# Fitting a helical minibinder to the strands of Cag4

The target is Cag pathogenicity island protein Cag4 from an unclassified Exiguobacterium, possibly just one domain of it, and the site poses a problem of mixed chemistry. Its strands display leucine and isoleucine alongside histidine, threonine and serine. Covering the greasy side chains is generally favorable, but covering the polar ones strips away water, so a binder needs to offer hydrogen bonds in return.

Target sequence: MPLTSLNQYIAATNTHEFEKVLPHLDSSFSHIFNGQLRDQMDEIKAYFTSNWKAIQDEDYSVRDVQYTYVDTNETVLLVIYTYHFKGIQNGQLIEGQGKATNIYRKNDLTKKWVLLHEHLSKS

The starting design is an 80-residue minibinder that meets this surface with two helices and the loop between them.

Starting sequence: MDEESARAAAARRIARLRRRLEVLDRIQDAKEEHMQEAESGDDGENAERVRELGYSILRMIQSAKDVAERELEEAEEELQ

Here is the predicted structure of the unmutated complex.
């Protein structure tokens, strides 16, 4: 189910443990935030862990989800949504939102959907 | 399949294809908006990699739209 894959990925990010996020990522995963591309797994891990260190108790949620498959065999999924985050930075409650595009691909071996691409921007 | 059943199947296929094209349009617009924001950022090599990846994704979306548009035309001809 398309929404299940997104919800499981979001839940994994909210654990603030990269080892919980990693199984949801394709080995060729690319991440773009604020114009910065990261496509090496060590860069991606550093991005996530640095974010959780900077924003304590971060809670990440999504709304206005729309999706469709790219291909007739339904093995590549395009998703867009609005993301929200809130947390604590330097003792202050902060929050924000933006737009996301995700691409998921069905892994041939496990038959699980894994995230191939994520592009995040601020609204 | 008799003619009435074939027309009903074509009509359902047309509805599905139109809906798929609407969603593909929204996703394409979202990605184009992301690309505009990325282009206003910044440094040479990273910005080029972002553009290259983003245009690759936009081509994939456009290819999916082209396929759906051809299938829509075929379904509309079957209904004629």
């Amino acid at each position: 189910m398309p929404l299940t894959s997104l919800n499981q990925y979001i839940a994994a990010t909210n654990t603030h443990e990269f080892e919980k996020v990693l199984p949801h990522l394709d080995s060729s995963f690319s991440h773009i935030f604020n114009g910065q591309l990261r496509d090496q797994m060590d860069e991606i891990k550093a991005y996530f862990t640095s974010n959780w260190k900077a924003i304590q108790d971060e809670d990440y949620s999504v709304r206005d989800v729309q999706y469709t498959y790219v291909d007739t065999n339904e093995t590549v999924l395009l998703v867009i949504y609005t993301y929200h985050f809130k947390g604590i930075q330097n003792g202050q409650l902060i929050e924000g939102q933006g737009k996301a595009t995700n691409i998921y691909r069905k892994n041939d071996l496990t038959k699980k959907w894994v995230l191939l691409h994520e592009h995040l921007s601020k609204s | 399949m008799d003619e009435e059943s074939a027309r009903a199947a074509a009509a359902r296929r047309i509805a599905r294809l139109r809906r798929r094209l609407e969603v593909l349009d929204r996703i394409q617009d979202a990605k184009e908006e992301h690309m505009q924001e990325a282009e206003s950022g910044d440094d040479g090599e990273n910005a080029e990699r972002v553009r290259e990846l983003g245009y690759s994704i936009l081509r994939m979306i456009q290819s999916a739209k082209d396929v759906a548009e051809r299938e829509l035309e075929e379904a509309e001809e079957e209904l004629q």

Every structure and binding effect described here is a computed prediction, not a measurement. A script chooses the mutations, and each mutant is compared with the working design, meaning the best design so far.

## The loop and the second helix

N46Q presumably makes the binder inferior to the starting design. In the binder's loop, Asn46 rests against target Gln36 and hydrogen-bonds to the backbone of target Leu37. Glutamine carries the same amide one carbon farther out, but the mutant cannot be placed reliably on the target, so the cause remains unclear.

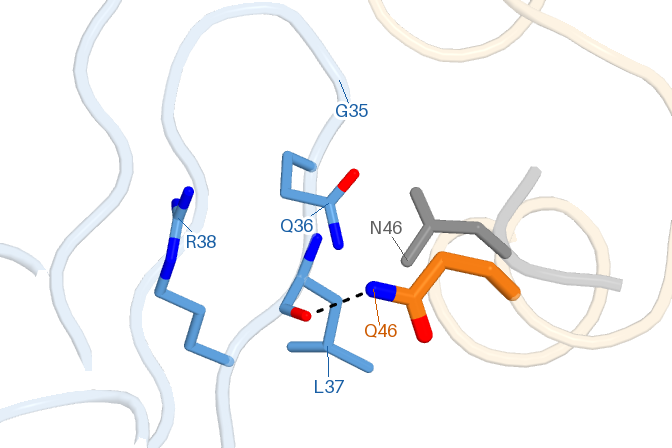
N46Q near target Gly35, Gln36, Leu37 and Arg38, with the old side chain gray, the new one orange and target residues blue. Here and below, any dashes link polar atoms that lie close in one sampled model; some don't hold up in repeat predictions, and the text doesn't count them.

The L53Q mutant is predicted to lose affinity. Leu53, on the binder's second helix, lies against target His117. A polar amide may cover that ring less well than a hydrocarbon does, although there is no trustworthy model of the mutant complex to confirm this.

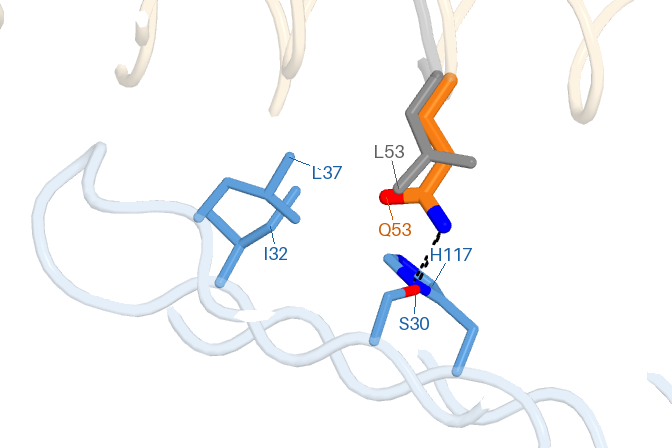
L53Q beside target Ser30, Ile32, Leu37 and His117.

With I57L, affinity will probably decrease. The binder's Ile57 touches target Ile103 and His117. Leucine is just as greasy but branches farther from the backbone, which suggests that shape matters here. Its contacts are unknown because this mutant's placement is also uncertain.

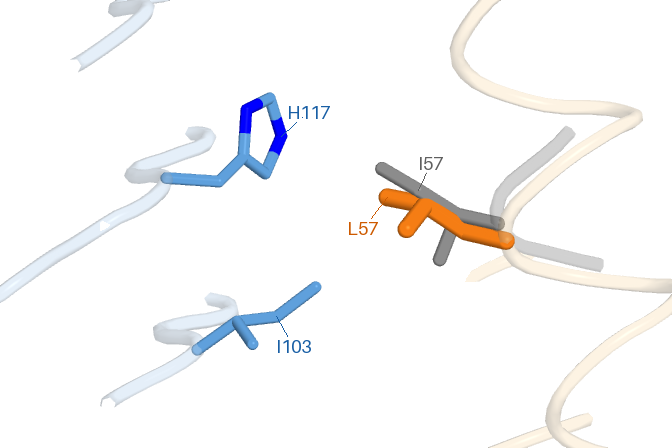
I57L beside target Ile103 and His117.

Carrying M60F, the binder is expected to bind about as before. Its Met60 touches target Val70, and phenylalanine reaches target Val76 as well. Meanwhile, binder Arg20 loses hydrogen bonds to target Thr68 and the Val70 backbone, perhaps cancelling the extra packing. Met60 stays.

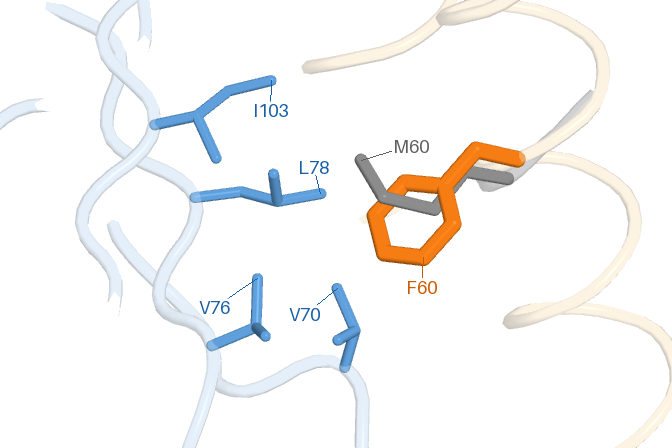
M60F among target Val70, Val76, Leu78 and Ile103.

If I57K is introduced, the computed verdict is essentially no change. Lysine touches target Ile103 and His117 just as isoleucine does, plausibly using the hydrocarbon stretch beneath its charged tip. The starting sequence remains the working design.

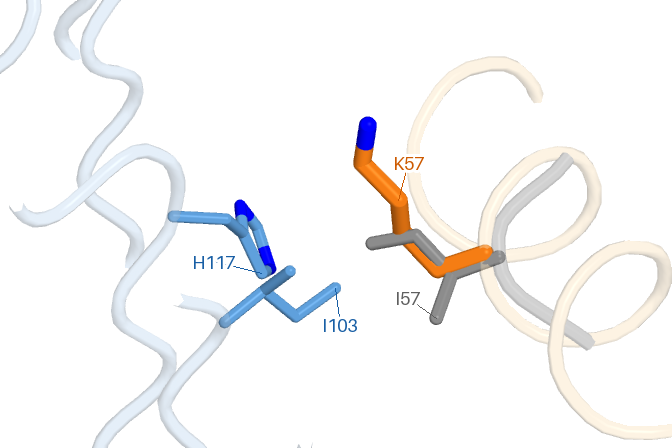
I57K beside target Ile103 and His117.

As a variant of the working design, G54D is predicted to be a far stronger binder. Gly54 on the binder's second helix has no lasting contact with the target, whereas aspartate hydrogen-bonds to target His119. Giving that polar ring a carboxylate partner is a likely source of the gain.

The binder's first helix adjusts too. Its Ile27 picks up target Gln66 and Thr68, and its Lys31 picks up target Ile80. Binder Val23 lets go of target Tyr67 and Thr68, and binder Arg20 loses its bond to the target's Val70 backbone. G54D is carried forward.

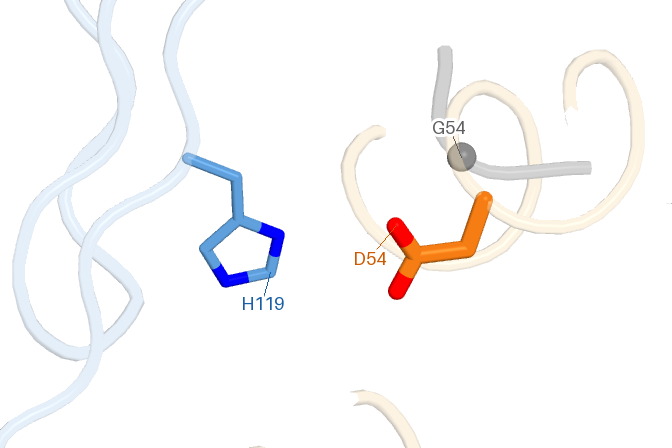
G54D beside target His119.

## The second helix and the hydrophobic patch

In terms of binding, A64G presumably leaves the binder far inferior to the new working design. The methyl group of binder Ala64 sits against target Val70, which glycine only grazes. Glycine also tends to loosen helices, and both effects may contribute. A new contact between binder Leu24 and target Thr68 does not make up the loss.

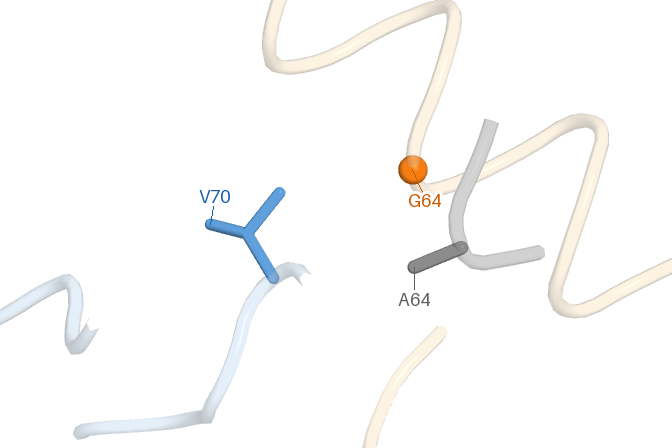
A64G beside target Val70.

The I57K mutant, now made with Asp54 present, suffers a large loss of predicted affinity. In this background, binder Ile57 touches target Leu78 and Ile103. Lysine keeps Ile103, trades Leu78 for target His117, and hydrogen-bonds to both His117 and target His119.

Despite some new packing elsewhere, binder His34 loses its hydrogen bonds to target Lys99 and Thr101 and its contact with target Ala100. Lysine may be disturbing a polar network that has formed around Asp54, which would explain why the same mutation is harmless in the starting design.

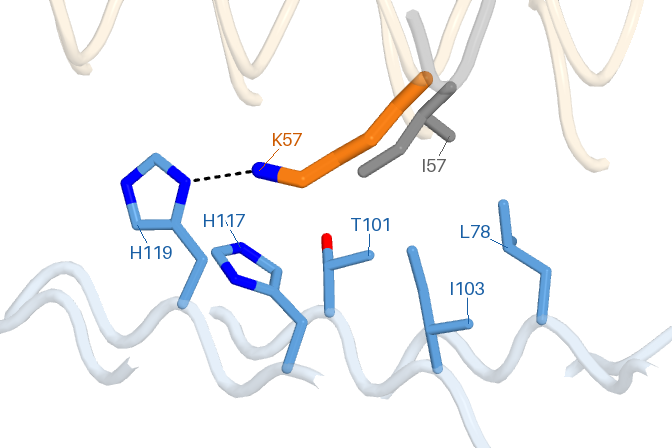
I57K among target Leu78, Thr101, Ile103, His117 and His119.

With I57F, affinity will probably fall sharply. The ring keeps isoleucine's contacts with target Leu78 and Ile103 and extends to Thr101. Binder Lys31 abandons target Ile80 and Thr101 for His119, binder Ile27 loses target Gln66, and binder Val23 and Leu24 settle on target Thr68. The extra bulk seems to push the first helix into a poorer arrangement. Ile57 stays.

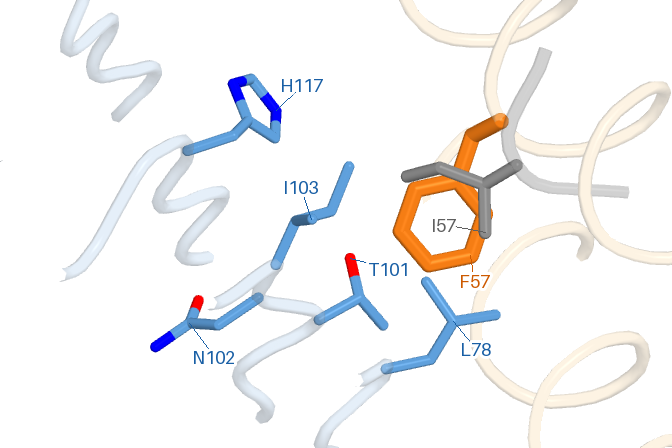
I57F among target Leu78, Thr101, Asn102, Ile103 and His117.

## The connecting loop and its neighbors

Given E37F, the binder is predicted to bind more readily. Glu37 in its loop touches only target Lys99, while phenylalanine lies against Lys99, Ser121 and Ser123. A flat ring can cover the carbon atoms of even polar side chains, apparently a better use of this spot than placing an acid near the lysine.

Binder Glu39 also gains contacts with target Asn34 and Gly35, including a hydrogen bond to the Gly35 backbone, so a better-seated loop may contribute. E37F joins G54D in the working design.

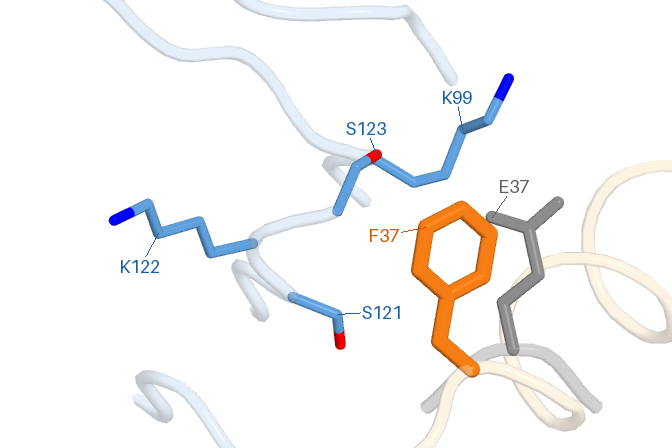
E37F beside target Lys99, Ser121, Lys122 and Ser123.

If N46Q is introduced at this stage, the predicted verdict is no real change. Glutamine preserves asparagine's hydrogen bond to the backbone of target Leu37 and also leans on that residue. The longer amide, unfavorable in the starting design, is tolerated here but not adopted.

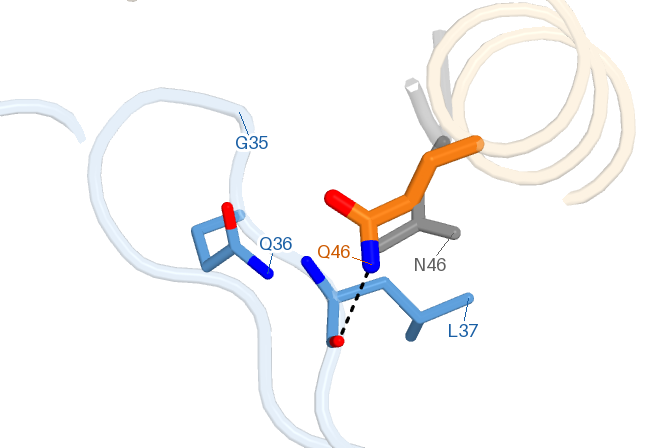
N46Q beside target Gly35, Gln36 and Leu37.

Compared with the working design, L53V is modelled as an equally effective binder. Valine retains leucine's contact with target His117 and adds target Ile32. Together with L53Q, this hints that being nonpolar matters more than size here, although the two mutants have different backgrounds. Leu53 stays.

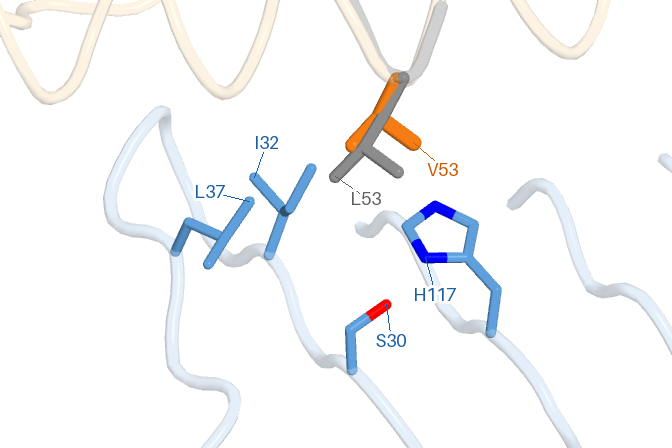
L53V beside target Ser30, Ile32, Leu37 and His117.

D42A presumably leaves the binder on par with the working design. Its Asp42 rests on target Gly35, whereas alanine only brushes Asn34 and Gly35, and binder Val50 gains a contact with that glycine. The carboxylate appears dispensable, but removing it brings no benefit, so Asp42 remains.

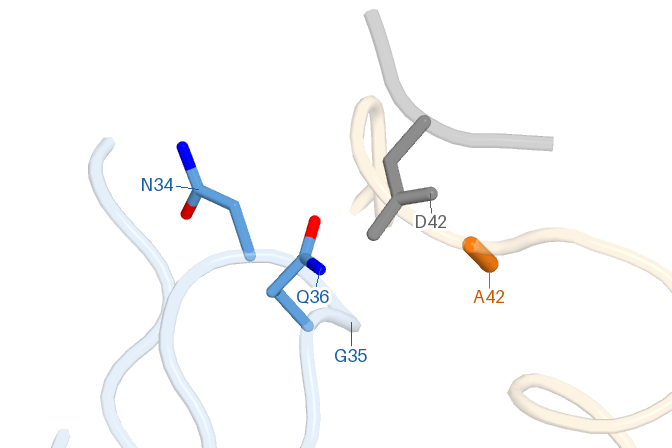
D42A near target Asn34, Gly35 and Gln36.

## Across both helices and the loop

The I27L mutant keeps its predicted affinity. On the binder's first helix, Ile27 spans target Gln66, Tyr67, Thr68, Leu78 and Ile80, and leucine reaches the same residues. This broad patch seems indifferent to where the side chain branches. The working design is unchanged.

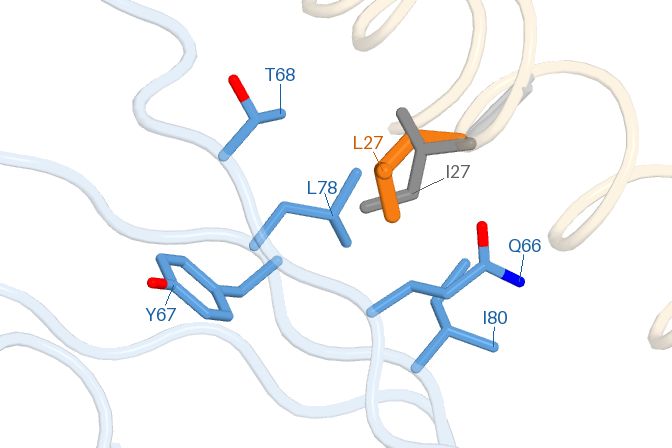
I27L among target Gln66, Tyr67, Thr68, Leu78 and Ile80.

With I57V, affinity will probably stay put. The shorter valine holds on to target Leu78 but loses target Ile103, while binder Lys31 gains a hydrogen bond to target Thr101. Valine shares isoleucine's branching and adds no bulk, which may be why it is tolerated. Isoleucine is retained.

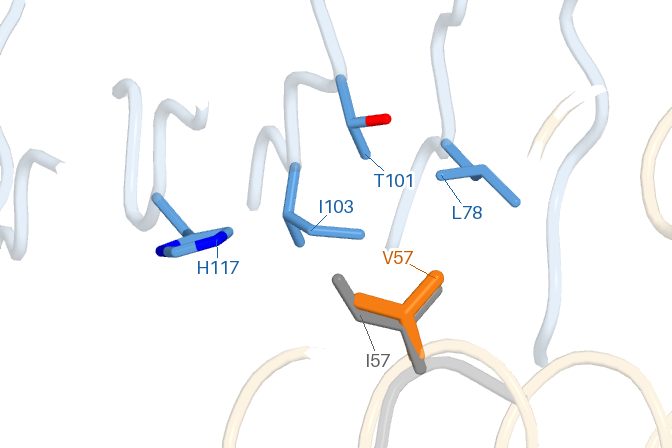
I57V among target Leu78, Thr101, Ile103 and His117.

Bearing N46Y, the binder is expected to bind much as before. Tyrosine gives up asparagine's hydrogen bond to the target's Leu37 backbone and lies against target Gln36 and Leu37 instead. Binder His34 also loses its bond to the backbone of target Lys99. The added packing may offset these losses, and the mutation is set aside.

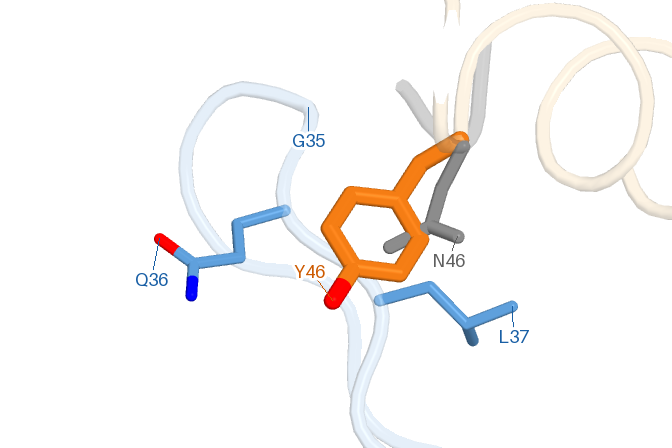
N46Y beside target Gly35, Gln36 and Leu37.

If I61V is introduced, the computed result is little change. Ile61 on the binder's second helix touches target Leu78, while valine makes only glancing contact with target Val70 and Leu78. Binder Lys31 gains a contact with target Thr101. Either that compensates or the deleted carbon contributes little, and Ile61 stays.

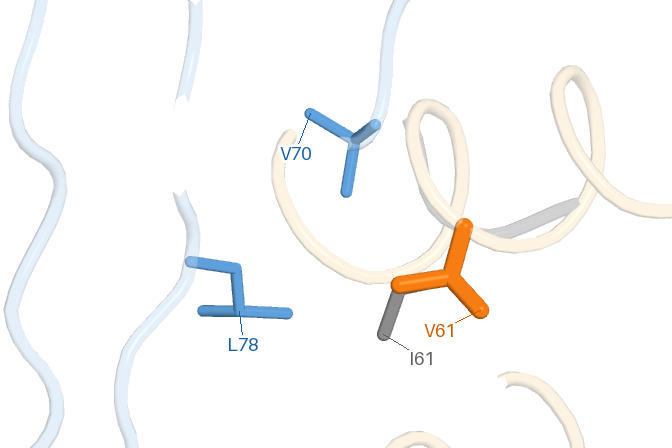
I61V near target Val70 and Leu78.

As a variant of the working design, D42Q is predicted to bind about equally well. Glutamine loses aspartate's contact with target Gly35 and finds no lasting partner. As with alanine, the result suggests that this loop position carries little of the interface. The mutation is not kept.

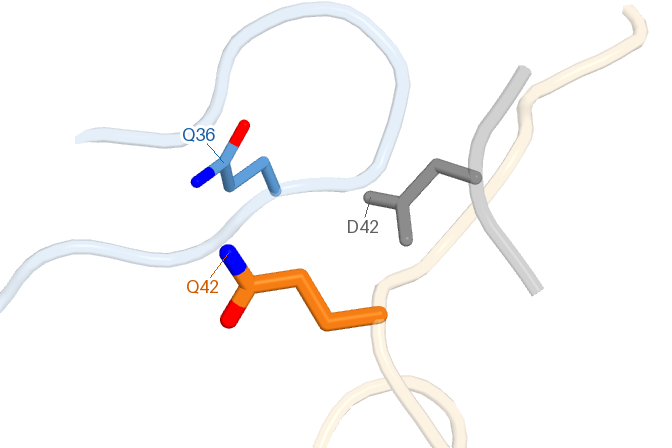
D42Q near target Gln36, with the old binder overlaid on the new pose.

For binding, I27M presumably puts the mutant level with the working design. Flexible methionine covers the same target residues as isoleucine, namely Gln66, Tyr67, Thr68, Leu78 and Ile80, though binder Lys31 slips away from Ile80. The patch again appears to accept a medium-sized nonpolar side chain of a different shape. Ile27 stays.

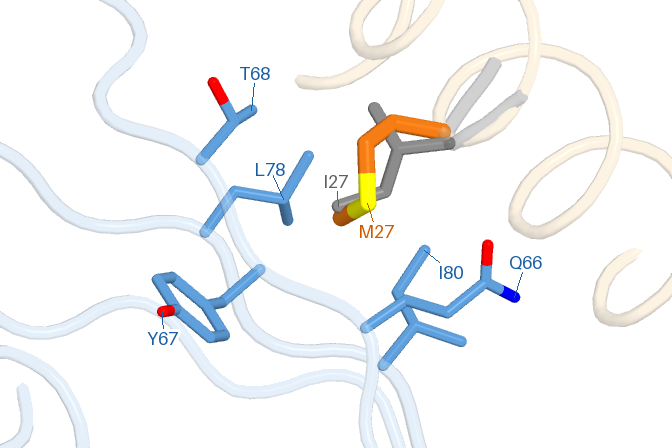
I27M among target Gln66, Tyr67, Thr68, Leu78 and Ile80.

## The whole interface

The best design overall carries G54D and E37F. It is predicted to bind far better than the starting design, and its interface is modelled with confidence.

Final sequence: MDEESARAAAARRIARLRRRLEVLDRIQDAKEEHMQFAESGDDGENAERVRELDYSILRMIQSAKDVAERELEEAEEELQ

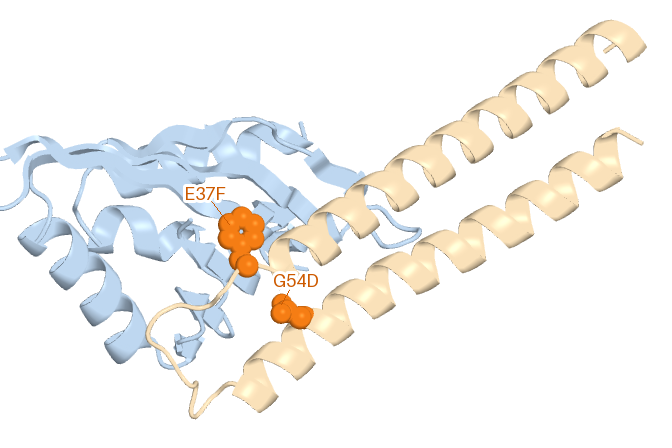
The final complex, with the target pale blue, the binder pale orange and the side chains changed by G54D and E37F shown as orange spheres.

The predictions favor a binder that matches both sides of this site's chemistry. On the polar side, that means aspartate at binder position 54 to pair with target His119. Binder His34 and Glu39 supply hydrogen bonds nearby, Arg20 bonds to target Thr68 and Tyr69, and Arg49 forms a salt bridge with target Asp39, though none of those binder residues is tested by mutation.

For packing, the predictions favor phenylalanine at binder position 37, over target Lys99, Ser121 and Ser123, and alanine at position 64, against target Val70. Binder position 57 is best served by compact isoleucine or valine facing target Leu78. Position 27 accepts isoleucine, leucine or methionine, and position 53 accepts leucine or valine. With Asp54 and Phe37 in place, positions 42, 46 and 61 tolerate the substitutions tried.

The predictions argue against glycine at 64, and against phenylalanine or lysine at 57 once Asp54 is present. Glutamine at 53 and leucine at 57 also fare worse, though only the starting background is tested and the structures are uncertain. An extra contact is not enough to recommend a mutation on this surface, because it can come at the expense of contacts made by the other helix.